# Nanobody designs against a Phytophthora RXLR effector WY domain

The target was the WY domain of a Phytophthora RXLR effector protein.

Target sequence: MRKLSILLLFAAMSAASSMEHNTALRVGTIPSAAGANERQLTISASREERLAMPGLSTITELASTFSSTAQKAKLWLWLQMQTNPKDVFKALNLKQLRNTGTKLEKSPELLDWLRYTMAYRKMLGSPKFYQDGEIYLRLLKVAPERDLATFFQALYKIPDLKVVGENLQTAQYKLWRSMGMNPSNVADALGITKLLESGKIMSDPRYIVYFGYTEVWLGKLPLK

Starting nanobody, numbered sequentially rather than by an antibody scheme: QVQLQESGGGLVQAGGSLRLSCAASGNIARIILMGWYRQAPGKERELVASITGLGTTDYADSVKGRFTISRDNAKNTVYLQMNSLKPEDTAVYYCAAIDALKTRGRGTPVSNISYWGQGTQVTVSS

Predicted structure:
Amino acid sequence: MRKLSILLLFAAMSAASSMEHNTALRVGTIPSAAGANERQLTISASREERLAMPGLSTITELASTFSSTAQKAKLWLWLQMQTNPKDVFKALNLKQLRNTGTKLEKSPELLDWLRYTMAYRKMLGSPKFYQDGEIYLRLLKVAPERDLATFFQALYKIPDLKVVGENLQTAQYKLWRSMGMNPSNVADALGITKLLESGKIMSDPRYIVYFGYTEVWLGKLPLK
Amino acid sequence: QVQLQESGGGLVQAGGSLRLSCAASGNIARIILMGWYRQAPGKERELVASITGLGTTDYADSVKGRFTISRDNAKNTVYLQMNSLKPEDTAVYYCAAIDALKTRGRGTPVSNISYWGQGTQVTVSS
């Protein structure tokens, strides 16, 4: 059996993402303010109220975690259309978060994208669709690794996203290990090297992430 | 920059007990592991027990169930409680620490240890 490194896994997922669901993208319809997608959402919400449409009740259950904003109706329609999370990411304009300086856990759109991605994977019944490594690679478009690390720690406080946070932190650790990063390299990447030297690291969430990785490095925390 | 001071070795009869202590001083904020290694005459130094900054412990198979490593964070001191001692436990016991900014490889092989104590003799008579 060939060892699949975390870097090869990321590369394979990127290539699969370009091949996967081109039909769904064509059908999934990038959300626009106009057209059948908005009417479809209204009609489907009405049908779910009556519970006469078996497939729609399942999709409504999966969508129940979305926020109660106007965005919820679009996310529900995209899920019904099996829209690839990559395209939903674009439609929510999430790349703009890169320039805000705002804490990522304060973005309802980003949290709903994570929820959408989980619902999408459940709906398709296979974990090989949009794996954690691919999610992590996509998130690198909105923040550097140090901010993603603290974001994943913040997800632990959001009950329906706690496991997502754990899995993405694991994906980050897997990437660092596959790159051969030692604890000093990770301290630099997290921007805590001077804090470590000073001994003042008690309340910084990056320190929690750092010590978690030292467990991996020391062979005390199996990844997976 | 880190100094390790061991104490507690000595002579004991088989079946007896000893408690080793190792106090760490200096720039200890970077220490990610402390532990005990031992070297019997003619043998290579080997891991006995370790404890990480998060409190994760590990033991050599030969000492599991007999030895217990513990840590007092307020004193920056690590203890090795050794029970049911056997003559084959006779060795020089070294306190060891790994510095996060001086690591060379993964895991806890002897080559990855950043700081050593001077060692304390443990002799178990049969």

All structures and effects described here were predicted by computation, and none was measured in an experiment.

## Design 1: T52R+A100F

T52R+A100F was predicted to be harmful, so the starting nanobody remained the reference. In CDR2, T52 had hydrogen-bonded to the target's helical residue E215, and arginine replaced that bond with a salt bridge. In CDR3, F100 pressed against target P183 and S184, which alanine had only grazed. However, the pose shifted, and binder L54, T56 and L101 lost packing contacts. The added bulk may have displaced them, though neither change was tested alone.

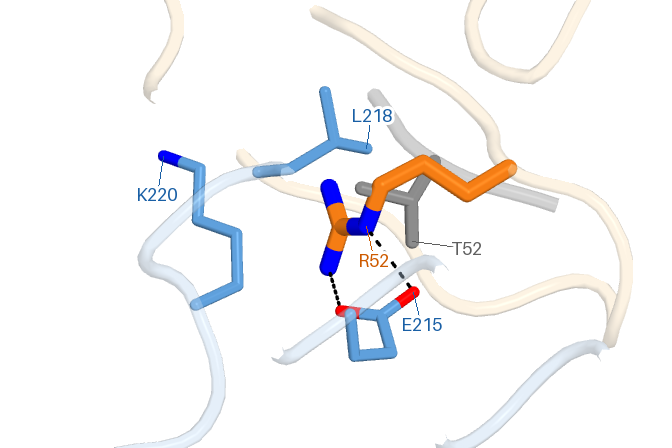
T52R beside target E215, L218 and K220, with the old side chain gray, the new one orange and target residues blue. In every panel, a dashed line is a polar contact in that particular model; some don't hold up in repeat predictions, and the text doesn't count them.

## Design 2: T103S

The CDR3 change T103S was predicted to be helpful and became the reference. Threonine had rested against target P183, whereas serine hydrogen-bonded to target W217. Binder A100 also gained contact with target Y210. Removing the methyl group may have freed the hydroxyl to reach its partner.

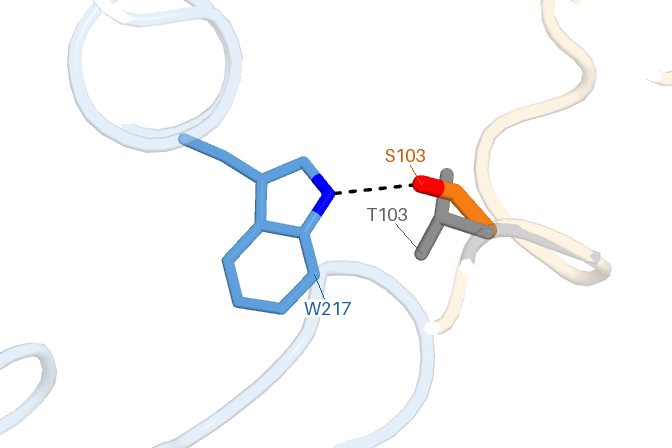
T103S near target W217, with the old binder overlaid on the new pose.

## Design 3: I32L+S103G

Together, I32L+S103G were predicted to be very harmful and were dropped. In CDR1, I32 had lain against target F211, T214 and L218. Leucine kept only T214 and added P183. Glycine, lacking a hydroxyl, lost the bond to target W217, and binder R30 and A100 also lost packing. Either the altered hydrophobic fit or the missing hydrogen bond could have been responsible.

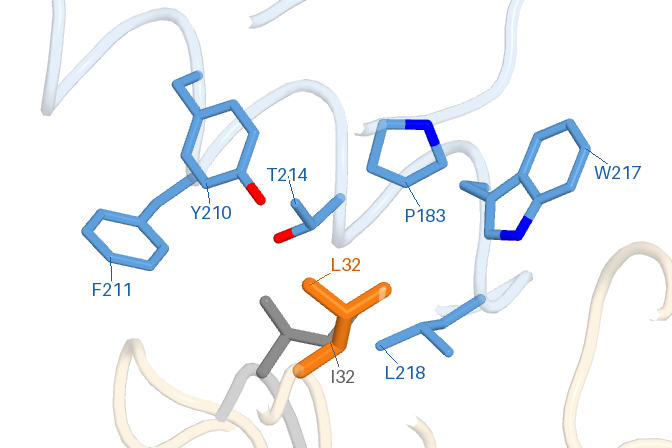
I32L among target P183, Y210, F211, T214, W217 and L218.

## Design 4: R30H+G105V

R30H+G105V became the new reference, as the pair was predicted to be helpful. In CDR1, R30 had contacted target L196, and histidine reached both L196 and E197. In CDR3, valine preserved the backbone hydrogen bond that G105 had made to target W217. The pose moved, bringing binder I98 against target L218 while N27, A29 and I32 each gave up a contact. These mixed exchanges did not clearly explain the gain or assign it to either change.

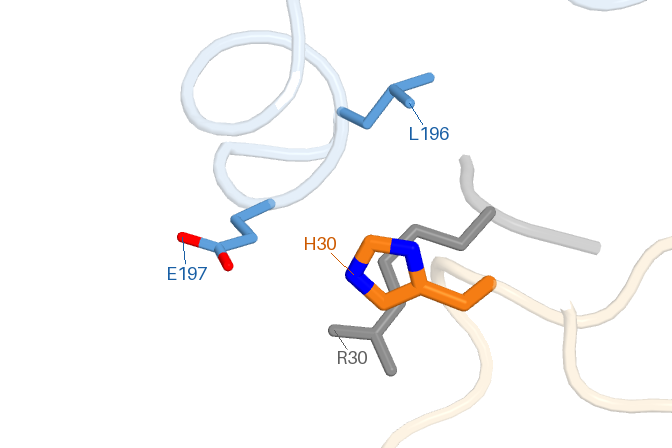
R30H next to target L196 and E197.

## Design 5: S103V

S103V was predicted to be strongly harmful and was discarded. Serine's hydrogen bond to target W217 gave way to nonpolar contacts with P183 and L218, and the pose shifted. Since serine had also outperformed threonine, this position seemed to favor a small, unbranched side chain with a hydroxyl.

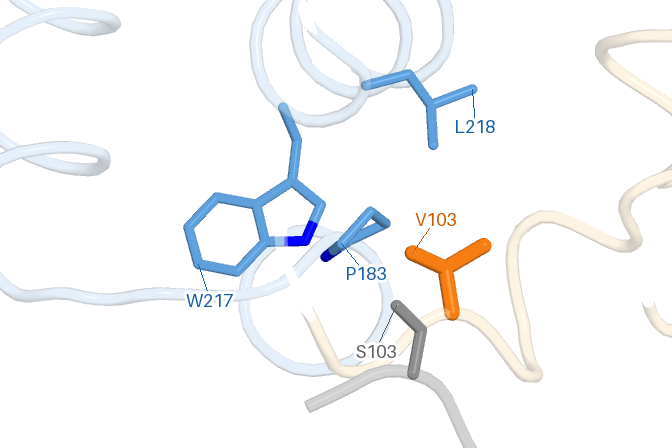
S103V with target P183, W217 and L218.

## Design 6: D58Q+R106E

The combination D58Q+R106E was predicted to be harmful, leaving the reference unchanged. In CDR2, neutral glutamine gave up the salt bridge from D58 to target K220 and touched K224 instead. In CDR3, R106 had lain against target R177 and W217, despite sharing R177's positive charge. Glutamate might have been expected to complement that charge, but it made no lasting contact in the shifted pose. Both losses plausibly contributed.

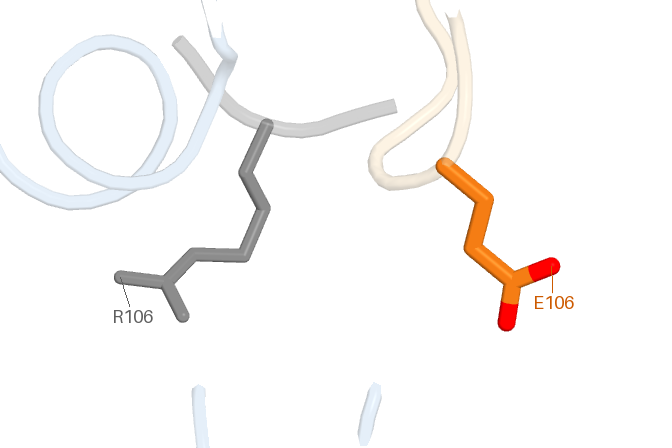
R106E with the old binder overlaid on the new pose and no target residue near enough to draw.

## Design 7: L54S+N112T

L54S+N112T was also predicted to be harmful and was not kept. In CDR2, L54 had contacted target F211 and E215. Serine added a hydrogen bond to E215 but no longer reached the aromatic side chain. In CDR3, threonine lost the faint contact of N112 with target W217, and binder V105 lost its backbone bond to the same tryptophan. The new polar contact apparently did not compensate.

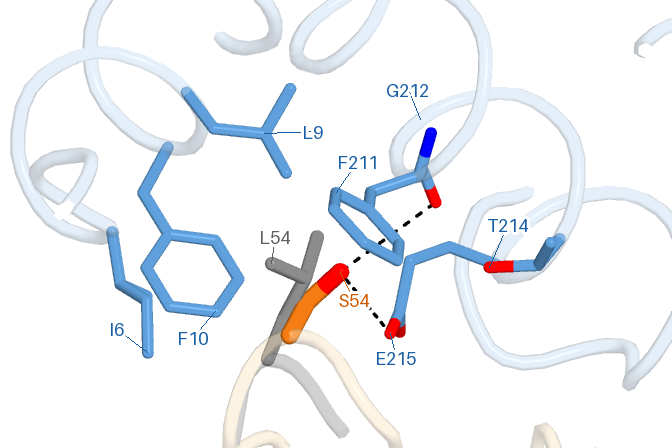
L54S with nearby target residues, including F211, G212, T214 and E215.

## Design 8: A29L

In CDR1, A29L was predicted to be harmless but no improvement, so the reference stayed. Alanine had just brushed target L196, while leucine settled against G199 in a target loop. The position seemed to have room for a larger side chain without rewarding it.

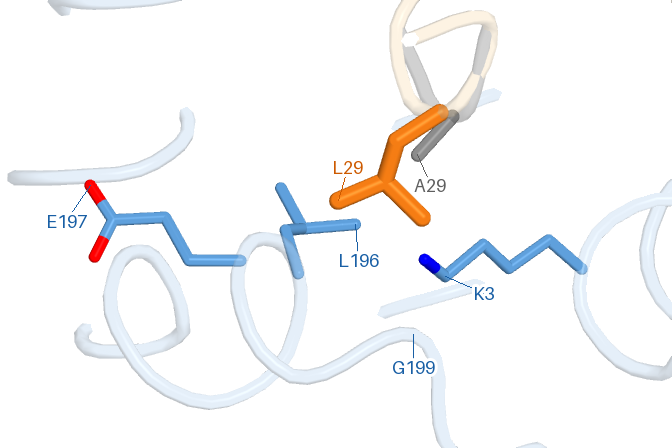
A29L near target K3, L196, E197 and G199, with the old binder overlaid on the new pose.

## Design 9: L33V

Shortening a CDR1 side chain with L33V was predicted to be harmful, and leucine was retained. Both residues contacted target L218, but with valine the pose shifted and binder I98 lost its own contact with L218. Leucine's longer reach may have supported the packing around that residue.

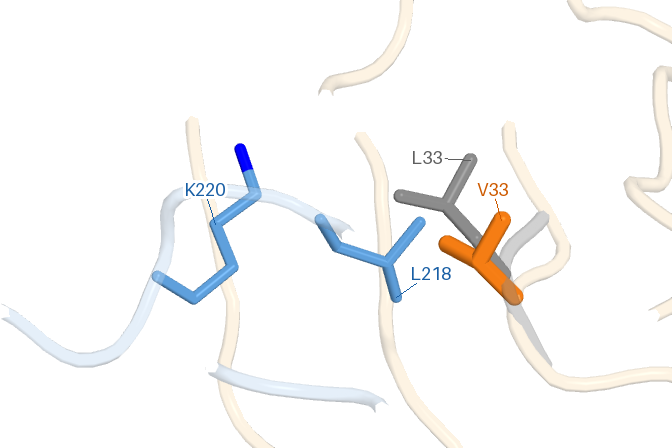
L33V beside target L218 and K220.

## Design 10: R104D+N112D

R104D+N112D, both in CDR3, was predicted to be very harmful and was set aside. R104 had only skimmed target N182 and W217, and aspartate kept just the light touch on W217. D112 made no steady contact. As in design 7, which also replaced N112, the backbone bond from binder V105 to W217 disappeared. N112 may therefore have helped shape the loop, although the added negative charge could also have mattered.

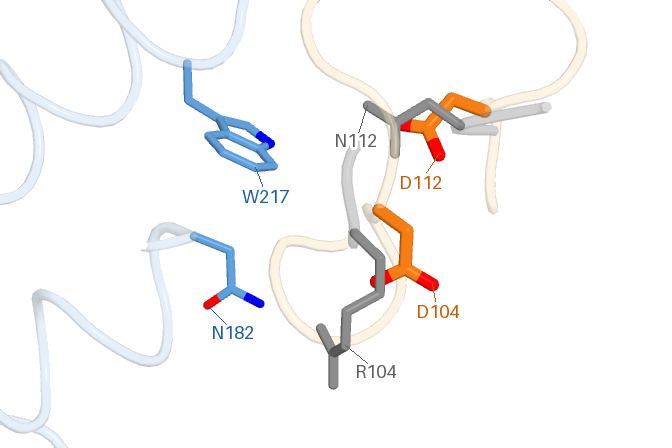
R104D+N112D near target N182 and W217.

## Design 11: R104K

R104K was predicted to be harmless, with no gain to justify replacing the reference. The pose shifted, but lysine grazed target N182 and W217 as arginine had. Either positive residue appeared acceptable at this peripheral position.

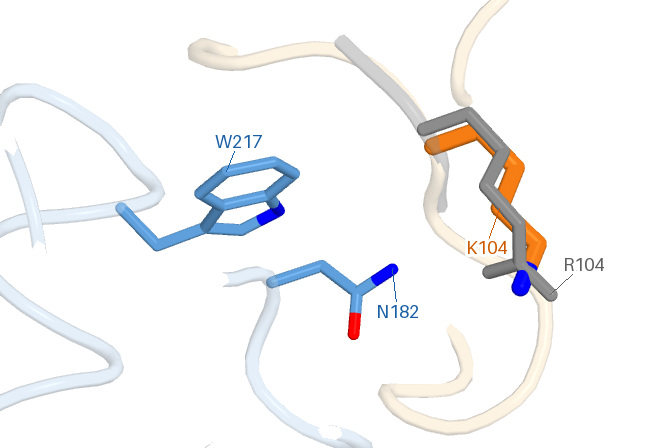
R104K near target N182 and W217.

## Design 12: T52I

The change T52I was predicted to be harmful and was not adopted. Isoleucine kept threonine's packing with target E215 and L218 and added K220, but it could not hydrogen-bond to E215. Binder L54 also lost contact with E215. New contacts from binder A29, H30 and T108 did not make up the difference, suggesting that a compact polar group beside the glutamate mattered more.

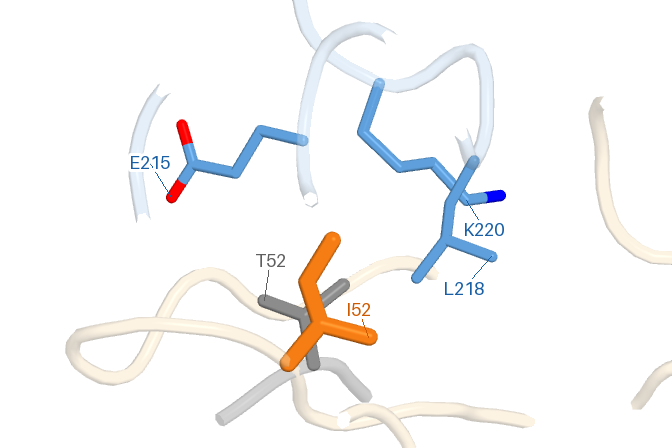
T52I beside target E215, L218 and K220.

## Design 13: I32K+L101T

Combining I32K+L101T was predicted to be severely harmful, and the reference was kept. I32 had contacted target T214 and L218, whereas lysine touched F211 and T214 in a shifted pose. In CDR3, T101 formed a backbone hydrogen bond to target S184, which leucine had hardly reached. Placing a charge on a largely hydrophobic patch was a likely cost, but it was not separated from L101T.

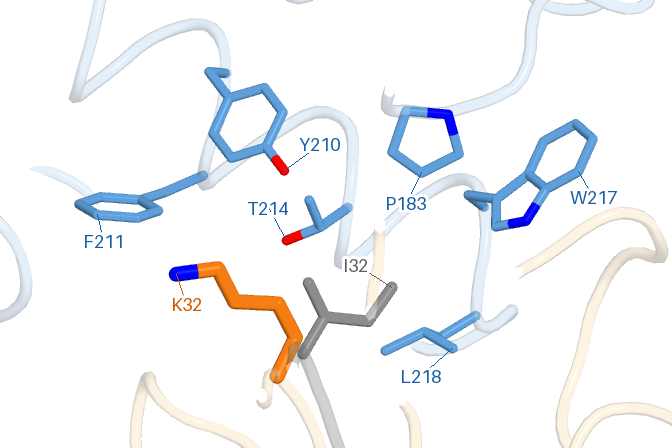
I32K among target P183, Y210, F211, T214, W217 and L218.

## Design 14: A100G

A100G was predicted to be helpful and was carried forward as the reference. Alanine had sat against target P183, while glycine only brushed P183, S184 and Y210. As the pose shifted, binder I32 gained target Y210 and F211, and A29 gained G199, although I98 left L218. Removing the side chain may have let CDR1 settle more closely. This was consistent with the poorer design containing bulky F100.

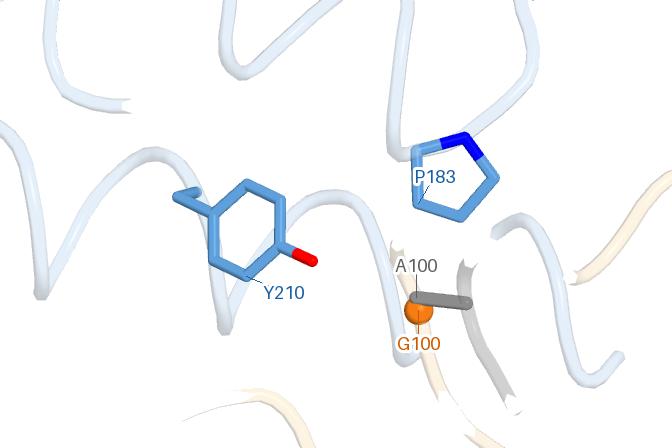
A100G near target P183 and Y210.

## Design 15: T52P

T52P was predicted to be harmful and was dropped. Proline touched target E215 and K220 but lacked threonine's hydrogen bond to E215. Binder T56 lost its bond to E215 too, and I32 left target Y210, although L54 gained a backbone bond to E215. With arginine and isoleucine also appearing in poorer designs, threonine's small size and hydroxyl seemed the best match.

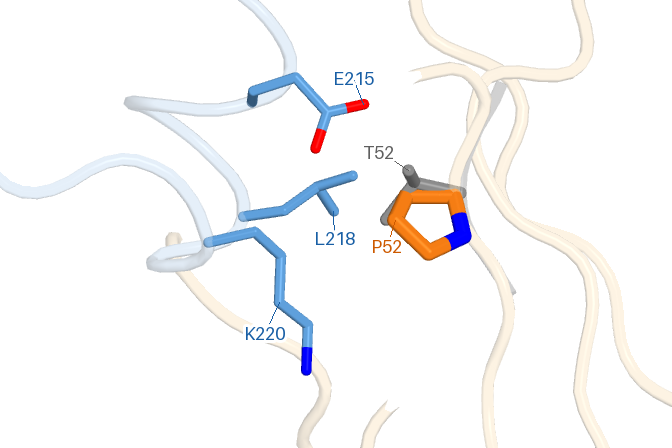
T52P near target E215, L218 and K220, with the old binder overlaid on the new pose.

## What the predictions favored

Design 14 was the best overall, carrying R30H+A100G+T103S+G105V. It was predicted to be far better than the start and had a confidently modelled interface.

Final nanobody: QVQLQESGGGLVQAGGSLRLSCAASGNIAHIILMGWYRQAPGKERELVASITGLGTTDYADSVKGRFTISRDNAKNTVYLQMNSLKPEDTAVYYCAAIDGLKSRVRGTPVSNISYWGQGTQVTVSS

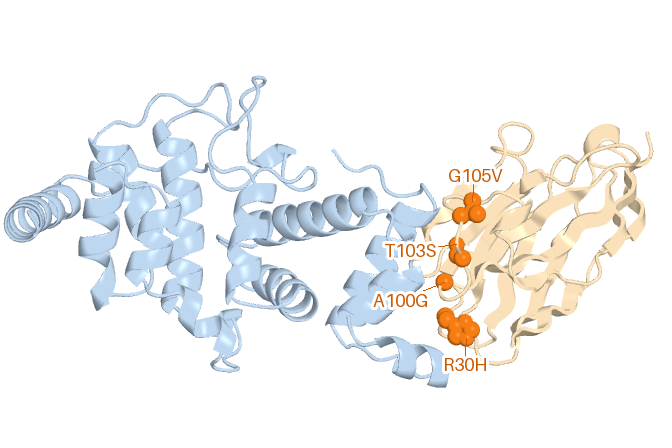
The whole final complex, with the target pale blue, the binder pale orange and side chains that differ from the start as orange spheres.

The predictions favored hydrophobic CDR1 and CDR2 side chains against the target's helical Y210, F211, T214 and L218, supplied by binder I32, L33 and L54. Target E215 was best met by the hydroxyls of T52 and T56, and target K220 by the negative charge of D58. CDR3 engaged target W217 through the S103 side chain, the V105 and G107 backbones and the long R106 side chain. Glycine was preferred at binder position 100, and H30 lay against target L196.

Binder positions 29 and 104 tolerated leucine and lysine, respectively. The clearest things to avoid were losing the hydroxyl at 52 or 103 and shortening L33. Replacing I32, L54, D58, R106 or N112 also looked unfavorable, though that evidence came only from paired changes.